# Shaping an antibody against a Costars domain

A lysine projects from a helix of our target, a eukaryotic Costars domain-containing protein, and the starting antibody Fv meets it with glutamates and a phenylalanine. Every structure and binding effect here is computed, not measured, and may be mistaken.

Target: MNDDTVTHEISLLVTAMKRMADPQPDGTYKTTFIKIFKDEVLEQQLESLVGTMKAAKKRGIIDFQGQMLLQGAHDNVEVTLKKP

Starting antibody: VH: EVKLHQSGAELVNPGASVKISCKAPGYTSTKYFMEWVKQRPGHGLEWIGEIYSGYGMINYNEKFKDKATFTADTSSNTAYMQLSSLTSDDSAVYYCAKEGLAYWGQGTTVTVSS VL: DIELTQSPSSMYASLGERVTITCKASQDIKTGSNWFQQKPGKSPKTLIYHTSTLRDGVPSRFSGSGSGQDYSLIISSLEFEDMGIYYCLQDYTDHITFGGGTKLELK

In silico complex, binder last:
């Protein structure tokens, strides 16, 4: 059923965040945009990190403040992987 | 530097429709949010809405939901906005912008004749 | 929808002058303010995001500040190239809204 490449890329993002983000007592994971941006595994897997992150936010899978994510300016924006 | 290329200026009759294209470079991702923005002299900038190119996930500003229709063609890396039932209030410069307004097209002027 | 009110709507200033443009939001936007410059005949260009962070390549004479509902763009010493229209924008919500713009002209 999944011919949706966005859904696949979101699953890759989720897997990466569970690997490199900080687990929280409430079951979420937290990291910064720059840590996601610099992840070499995701760099090779995703066609568009920012596009995938915005799509994941629209689906309620992750959260971060704002609608723009640019390296440098948004390095320290916190990104939260929500509980399933 | 990402450069978005929009289709050329349009002079159209009231009641007609127009379709504006916005092409992203072939070296960029085909999966992104494309934002559309309207600018009229004296009215500043208005966000029309956005489309996710991969699946046509669309979020319209309520003000424009009956005016604008977004589509995208991932094979050509091109997003489109159609404006329908044109009136003089639709005369404006229309911009596409990528990645949450980080990168902008050059603008497309639409003039609705009176 | 969040309304953004810019002040002034237009102004004249001299080279070297300090310029301040304000943006008031109808509700708390949690530092989700951003500033754009548009020169005549050109598309808008982002100057500042998240209230105070300069986009790479923007001259250091530009700065931003604010919190809650009240935000400002400051040009410490006006240059000829700074003429144009300045917009604030909030991206705190999914429904992006713009201020009405401030036209900056040379005195």
């Amino acid at each position: 059923m999944n011919d949706d490449t966005v859904t696949h890329e979101i699953s890759l993002l989720v897997t990466a965040m569970k690997r490199m983000a900080d687990p929280q007592p409430d079951g979420t994971y937290k990291t910064t945009f720059i840590k996601i941006f610099k992840d070499e595994v995701l760099e090779q897997q995703l066609e568009s990190l920012v596009g995938t992150m915005k799509a994941a936010k629209k689906r309620g899978i992750i959260d971060f403040q704002g609608q723009m994510l640019l390296q440098g300016a948004h390095d320290n924006v916190e990104v939260t992987l929500k509980k399933p | 530097e990402v450069k978005l290329h929009q289709s050329g200026a349009e002079l159209v009759n009231p009641g007609a429709s127009v379709k504006i294209s916005c092409k992203a470079p072939g070296y960029t991702s085909t999966k992104y949010f494309m934002e559309w923005v309207k600018q009229r002299p004296g009215h500043g900038l208005e966000w029309i809405g956005e489309i996710y190119s991969g699946y046509g996930m669309i979020n319209y500003n309520e003000k424009f939901k009956d005016k604008a229709t977004f589509t995208a063609d991932t094979s050509s890396n091109t997003a489109y906005m159609q404006l329908s039932s044109l009136t003089s209030d639709d005369s404006a410069v229309y911009y596409c912008a990528k990645e949450g307004l980080a990168y902008w097209g050059q603008g497309t002027t639409v003039t609705v004749s009176s | 929808d969040i309304e953004l009110t810019q002040s002034p709507s237009s102004m004249y200033a001299s080279l070297g002058e300090r310029v301040t443009i304000t943006c008031k939001a109808s509700q708390d936007i949690k530092t989700g303010s951003n500033w754009f410059q548009q020169k005549p005949g050109k598309s808008p260009k982002t100057l500042i995001y998240h209230t105070s962070t300069l986009r790479d390549g923007v001259p250091s004479r530009f700065s931003g500040s604010g919190s809650g509902q009240d935000y400002s763009l400051i040009i410490s010493s006006l240059e000829f190239e700074d003429m144009g229209i300045y917009y604030c924008l909030q991206d705190y919500t999914d429904h992006i809204t713009f201020g009405g713009g401030t036209k900056l002209e040379l005195k």

HC and LC mark the binder's heavy and light chains, each numbered sequentially; residues without a prefix belong to the target. The lysine is Lys54, and its partners are HC Glu35, HC Glu50 and HC Phe33.

## Variant 1: LC position 93

How does mutating LC threonine 93 to asparagine, in CDR3, change affinity for the target?

Result: It probably raises it greatly, and we keep the mutation.

The threonine grazes Gln67; the asparagine grazes Gly66 too. Meanwhile, LC Tyr92 gains packing on Gln65 and a backbone hydrogen bond with Gly66, and LC His50 reaches Ala73, although LC Asp94 loses its salt bridge to Lys58. The benefit may come from resettling the loop.

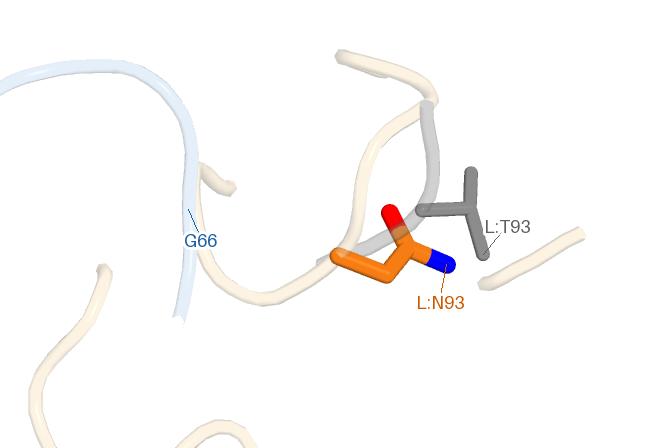
LC threonine 93 to asparagine beside Gly66, with the old side chain gray, the new one orange and the target blue. The close-ups each come from a single predicted structure, whose polar contacts are dashed; a bond that most other predictions lack is treated as absent in the text.

## Variant 2: HC position 30

Is HC threonine 30 to serine, in CDR1, predicted to strengthen or weaken binding?

Result: Neither; predicted binding stays about the same, and threonine remains.

Threonine only brushes Glu47, and serine has no steady contact. The missing methyl group apparently contributes little here.

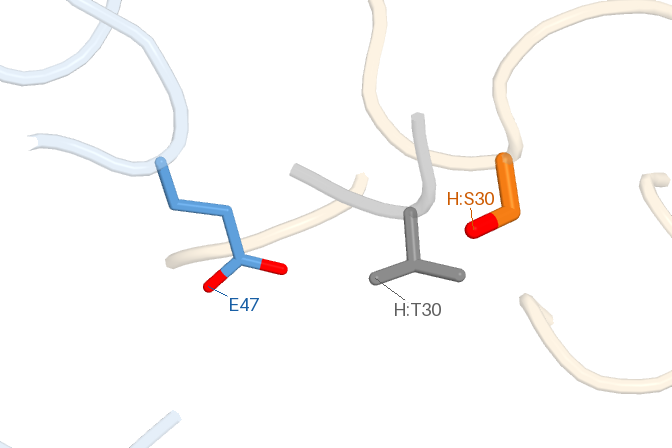
HC threonine 30 to serine near Glu47.

## Variant 3: HC position 100

If HC glycine 100 to asparagine goes into CDR3, is the complex more or less stable?

Result: More stable, the prediction says, so we carry it forward.

Glycine hardly reaches Met68, whereas asparagine packs against Met68 and Leu70, plausibly filling space beside this hydrophobic loop. HC Tyr52 and HC Tyr55 also gain contacts with Glu47, while LC Ile96 leaves Gln67.

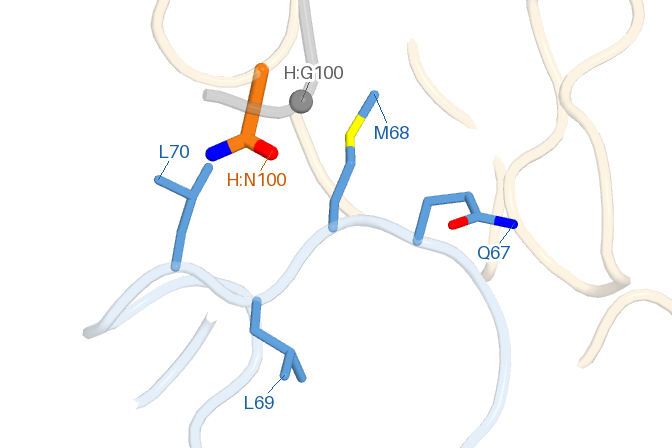
HC glycine 100 to asparagine beside Gln67, Met68, Leu69 and Leu70.

## Variant 4: HC position 100

Does HC asparagine 100 to alanine give a stronger binder than the best design so far?

Result: No, it is predicted to be far weaker. Asparagine stays.

Alanine keeps Met68 but loses Leu70, suggesting that reach matters. Hydrogen bonds from HC Tyr52 to Glu47 and HC Tyr55 to Thr52 also vanish, so the cost may extend beyond this position.

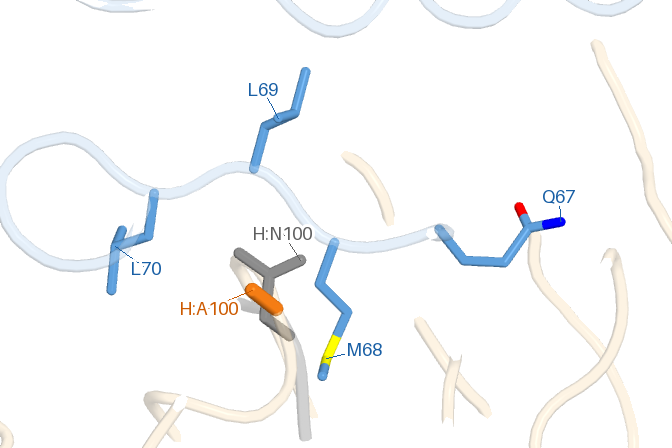
HC asparagine 100 to alanine beside Gln67, Met68, Leu69 and Leu70.

## Variant 5: HC position 55

With HC tyrosine 55 to serine, in CDR2, does the antibody bind more tightly?

Result: No; modelled binding is much weaker, and we keep tyrosine.

Tyrosine packs against Asn2, Val6, Glu47 and Gly51 and hydrogen-bonds to Thr52 and the backbone of Gly51 and Thr52. Serine retains only Val6. It has a hydroxyl too, but presumably lacks the length to deliver it.

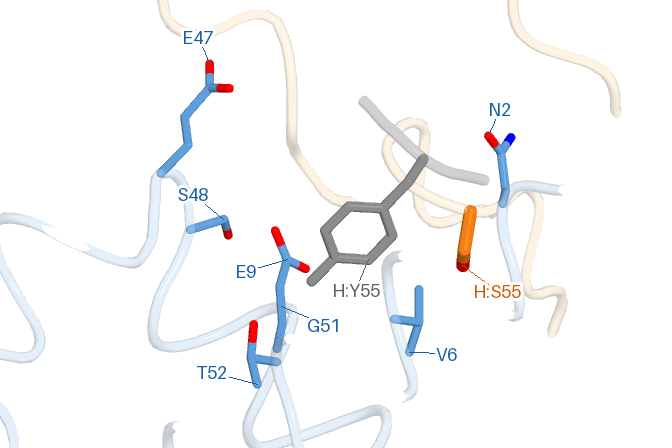
HC tyrosine 55 to serine near Val6, Glu47, Gly51 and Thr52.

## Variant 6: HC positions 52, 58 and 100, LC position 96

How does affinity change when we combine HC tyrosine 52 to phenylalanine, HC isoleucine 58 to aspartate, HC asparagine 100 to tyrosine and LC isoleucine 96 to leucine?

Result: It probably rises, and all four mutations go forward.

HC Tyr100 retains Met68 and Leu70, adds Val50 and Leu69, and hydrogen-bonds to the Leu69 backbone; a large ring seems suited to this nonpolar patch. In CDR2, HC Phe52 trades Glu47 and Ser48 for Gly51 and Lys54, while HC Asp58 loses the backbone hydrogen bond to Lys58. In CDR3, LC Leu96 packs on Gln67, where isoleucine grazed Met68. We cannot credit any mutation alone.

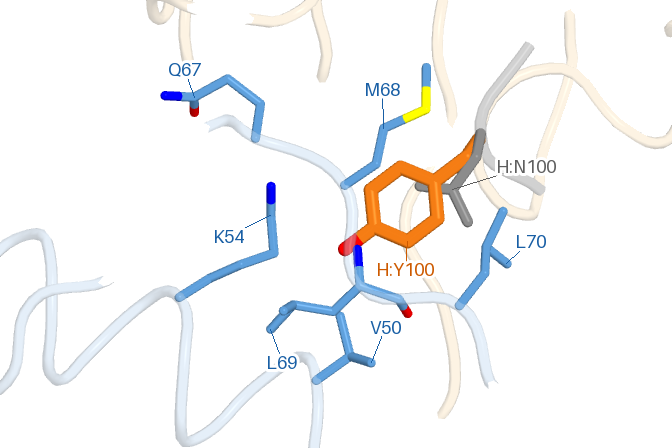
HC asparagine 100 to tyrosine among Val50, Met68, Leu69 and Leu70.

## Variant 7: HC positions 52, 54, 55 and 99

Do HC phenylalanine 52 to serine, HC glycine 54 to serine, HC tyrosine 55 to phenylalanine and HC glutamate 99 to arginine together strengthen or weaken binding?

Result: They are predicted to weaken it sharply, and we discard them.

The variant cannot be placed reliably on the target, so its contacts are unknown. It removes the ring against Gly51 and Lys54, drops the HC Tyr55 hydroxyl and reverses a charge near Leu70. Any of these could contribute.

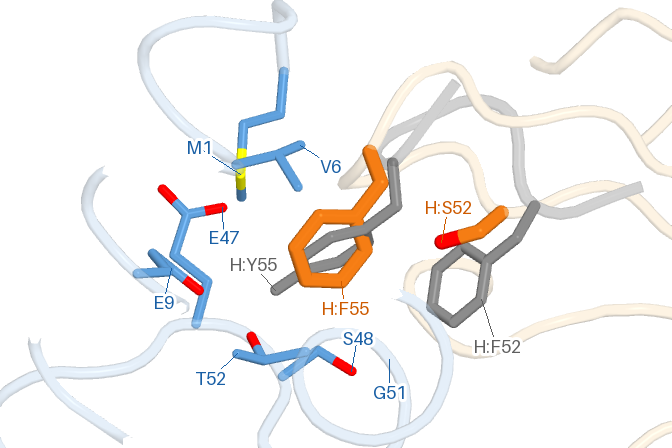
HC tyrosine 55 to phenylalanine and HC phenylalanine 52 to serine near Glu9, Ser48 and Gly51.

## Variant 8: LC position 92

Would LC tyrosine 92 to aspartate, in CDR3, make the complex more or less stable?

Result: About equally stable in the model; tyrosine stays.

Tyrosine packs on Gln65 and bonds to it through its own backbone. Aspartate offers a hydrogen bond to the same residue, apparently a fair exchange.

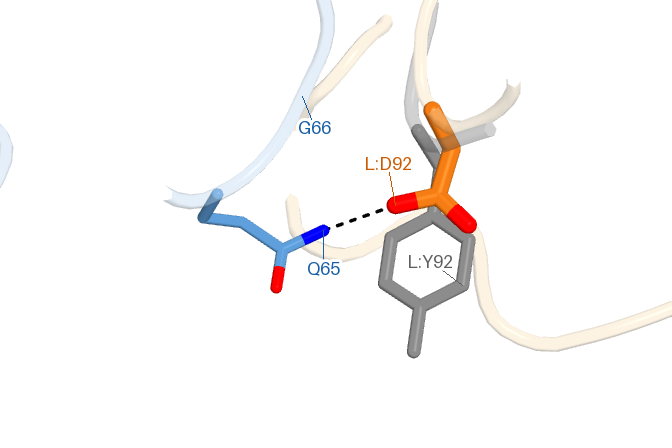
LC tyrosine 92 to aspartate beside Gln65 and Gly66.

## Variant 9: LC position 91

Is the variant with LC aspartate 91 to leucine, also in CDR3, a stronger binder?

Result: No, its predicted binding is far weaker. We retain aspartate.

Leucine preserves the Met68 packing and the backbone-to-backbone bond with Gln67, but cannot reproduce aspartate's side-chain hydrogen bonds to the Gln67 and Met68 backbone. Exposed backbone here probably needs a polar partner. The salt bridge from HC Glu50 to Lys54 and the contacts of HC Tyr100 with Leu69 disappear too.

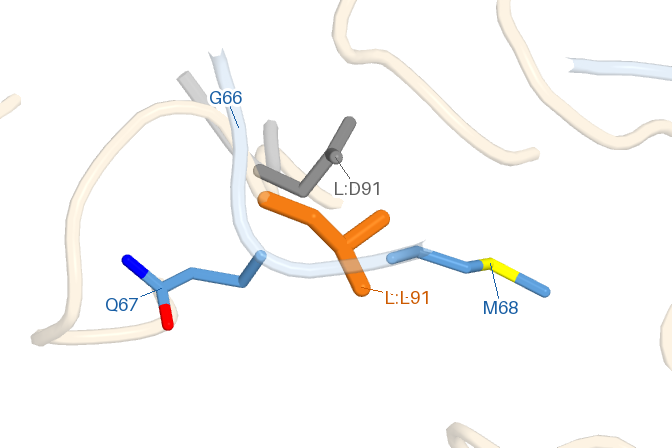
LC aspartate 91 to leucine beside Gly66, Gln67 and Met68.

## Variant 10: LC position 30

Does LC lysine 30 to glutamine, in CDR1, tighten binding to the target?

Result: No; computed binding is essentially unchanged, and lysine remains.

Both residues merely skim Gln65, so the positive charge seems dispensable.

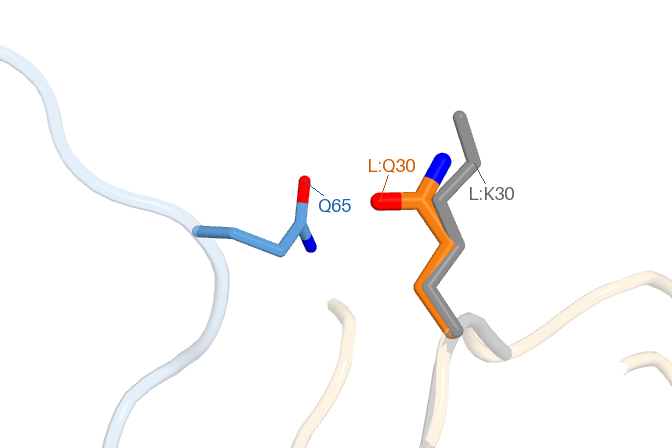
LC lysine 30 to glutamine near Gln65.

## Variant 11: HC position 55

How does HC tyrosine 55 to serine change affinity now that HC Phe52 is its neighbor?

Result: It probably lowers it greatly again, so tyrosine stays.

Tyrosine now spans Met1, Val6, Glu9, Ser48, Gly51 and Thr52, hydrogen-bonding to Glu9 and the Ser48 backbone. Serine packs only on Met1. Although the partners have shifted, this surface still seems to need a large side chain.

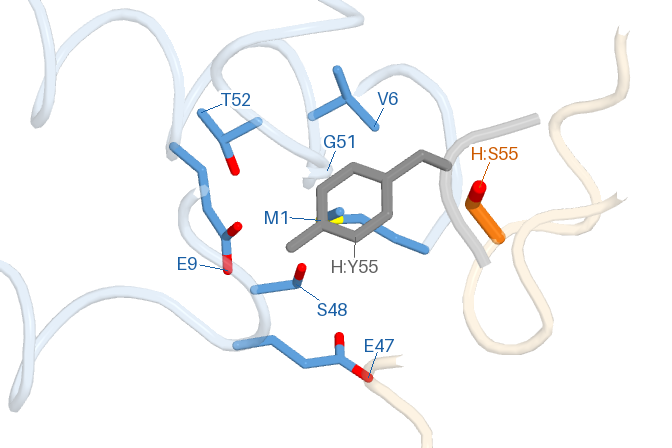
HC tyrosine 55 to serine near Met1, Val6, Glu9 and Ser48.

## Variant 12: HC positions 33, 55 and 100, LC position 92

Is binding strengthened or weakened by HC phenylalanine 33 to leucine, HC tyrosine 55 to phenylalanine, HC tyrosine 100 to histidine and LC tyrosine 92 to valine?

Result: The set is predicted to weaken it, and none is kept.

HC Leu33 loses Lys54, and HC Phe55, lacking a hydroxyl, keeps only Val6. HC His100 holds Met68, Leu69 and Leu70 but misses Val50, while LC Val92 just skims Gln65 through Gln67. With losses at every position, we cannot assign the blame.

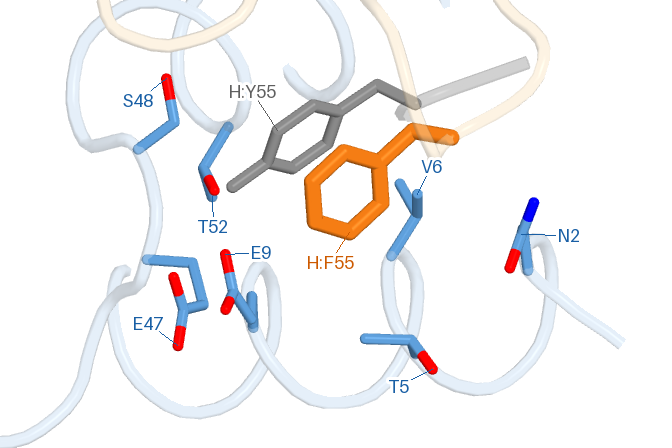
HC tyrosine 55 to phenylalanine near Val6, Glu9, Ser48 and Thr52.

## Variant 13: HC positions 30, 54 and 55, LC position 91

With HC threonine 30 to asparagine, HC glycine 54 to tyrosine, HC tyrosine 55 to arginine and LC aspartate 91 to glycine, is the complex more or less stable?

Result: Much less stable, by prediction; we set the variant aside.

No dependable binding arrangement emerges. Replacing HC Tyr55 and LC Asp91 is a plausible cause, but HC Thr30 now hydrogen-bonds to Glu47, and a ring replacing HC Gly54 might crowd Met1 and Val6.

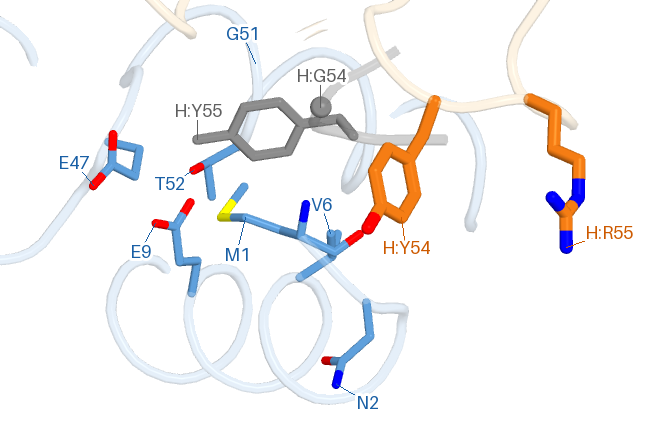
HC tyrosine 55 to arginine and HC glycine 54 to tyrosine, laid onto the earlier design's pose near Met1, Val6 and Glu9.

## Variant 14: HC position 31

Does HC lysine 31 to alanine, in CDR1, yield a stronger binder than the best design so far?

Result: No, a weaker one is expected, and lysine stays.

Lysine forms a salt bridge with Glu47 and hydrogen-bonds to its backbone. Alanine only grazes Glu47 and Ser48, suggesting that the charge pairing is useful.

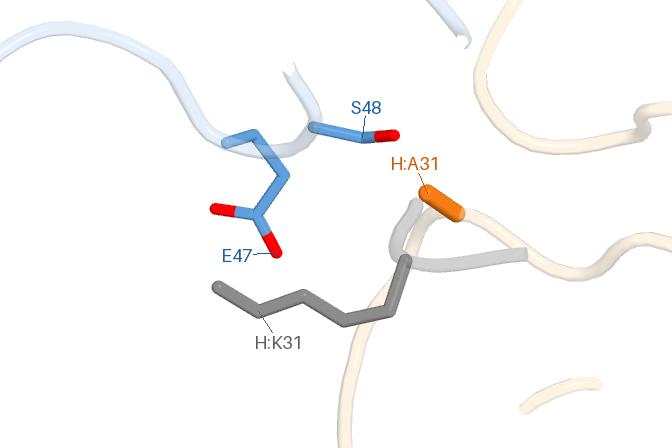
HC lysine 31 to alanine beside Glu47 and Ser48.

## Variant 15: LC position 91

Does the antibody bind more tightly with LC aspartate 91 to asparagine?

Result: No; predicted binding is about the same, and aspartate remains.

Asparagine keeps the Met68 packing and the side-chain hydrogen bonds to the Gln67 and Met68 backbone, while its own backbone switches from Gln67 to Gln65. Set beside leucine, this suggests that hydrogen bonding matters more than charge.

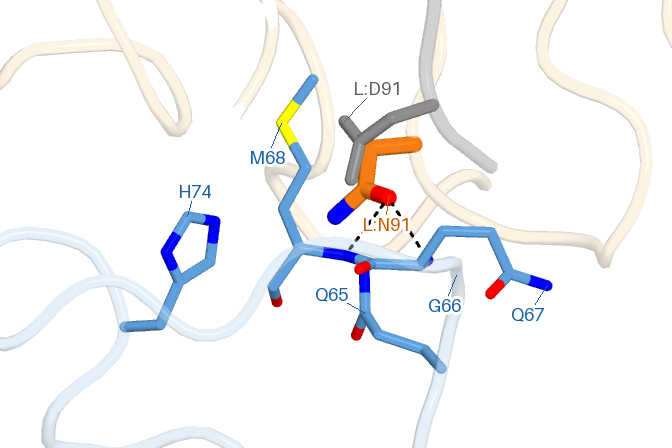
LC aspartate 91 to asparagine beside Gln65, Gly66, Gln67 and Met68.

## What the target wants

The best design overall is variant 6, predicted to bind far better than the start, with a confidently modelled interface. It carries HC Phe52, HC Asp58, HC Tyr100, LC Asn93 and LC Leu96.

Final antibody: VH: EVKLHQSGAELVNPGASVKISCKAPGYTSTKYFMEWVKQRPGHGLEWIGEIFSGYGMDNYNEKFKDKATFTADTSSNTAYMQLSSLTSDDSAVYYCAKEYLAYWGQGTTVTVSS VL: DIELTQSPSSMYASLGERVTITCKASQDIKTGSNWFQQKPGKSPKTLIYHTSTLRDGVPSRFSGSGSGQDYSLIISSLEFEDMGIYYCLQDYNDHLTFGGGTKLELK

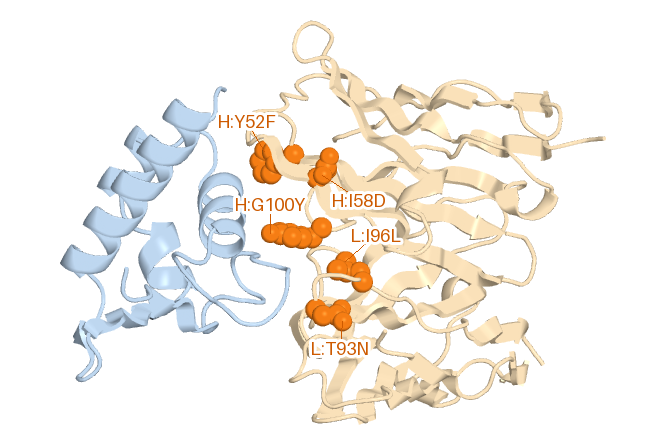
The final complex, with the target pale blue, the binder pale orange and side chains that differ from the start as orange spheres.

The predictions favor tyrosine at HC 55, reaching Glu9 and Ser48, and a side chain at HC 100 long enough to cover Met68 and Leu70, with tyrosine in the best design. They favor aspartate or asparagine at LC 91 for the target's exposed backbone, lysine at HC 31 opposite Glu47, and asparagine over threonine at LC 93. HC Phe33, HC Glu50 and HC Phe52 surround Lys54, though none is tested alone.

HC 30, LC 30 and LC 92 tolerate the single mutations tried. The predictions argue against serine at HC 55, alanine at HC 31 or HC 100, and leucine at LC 91.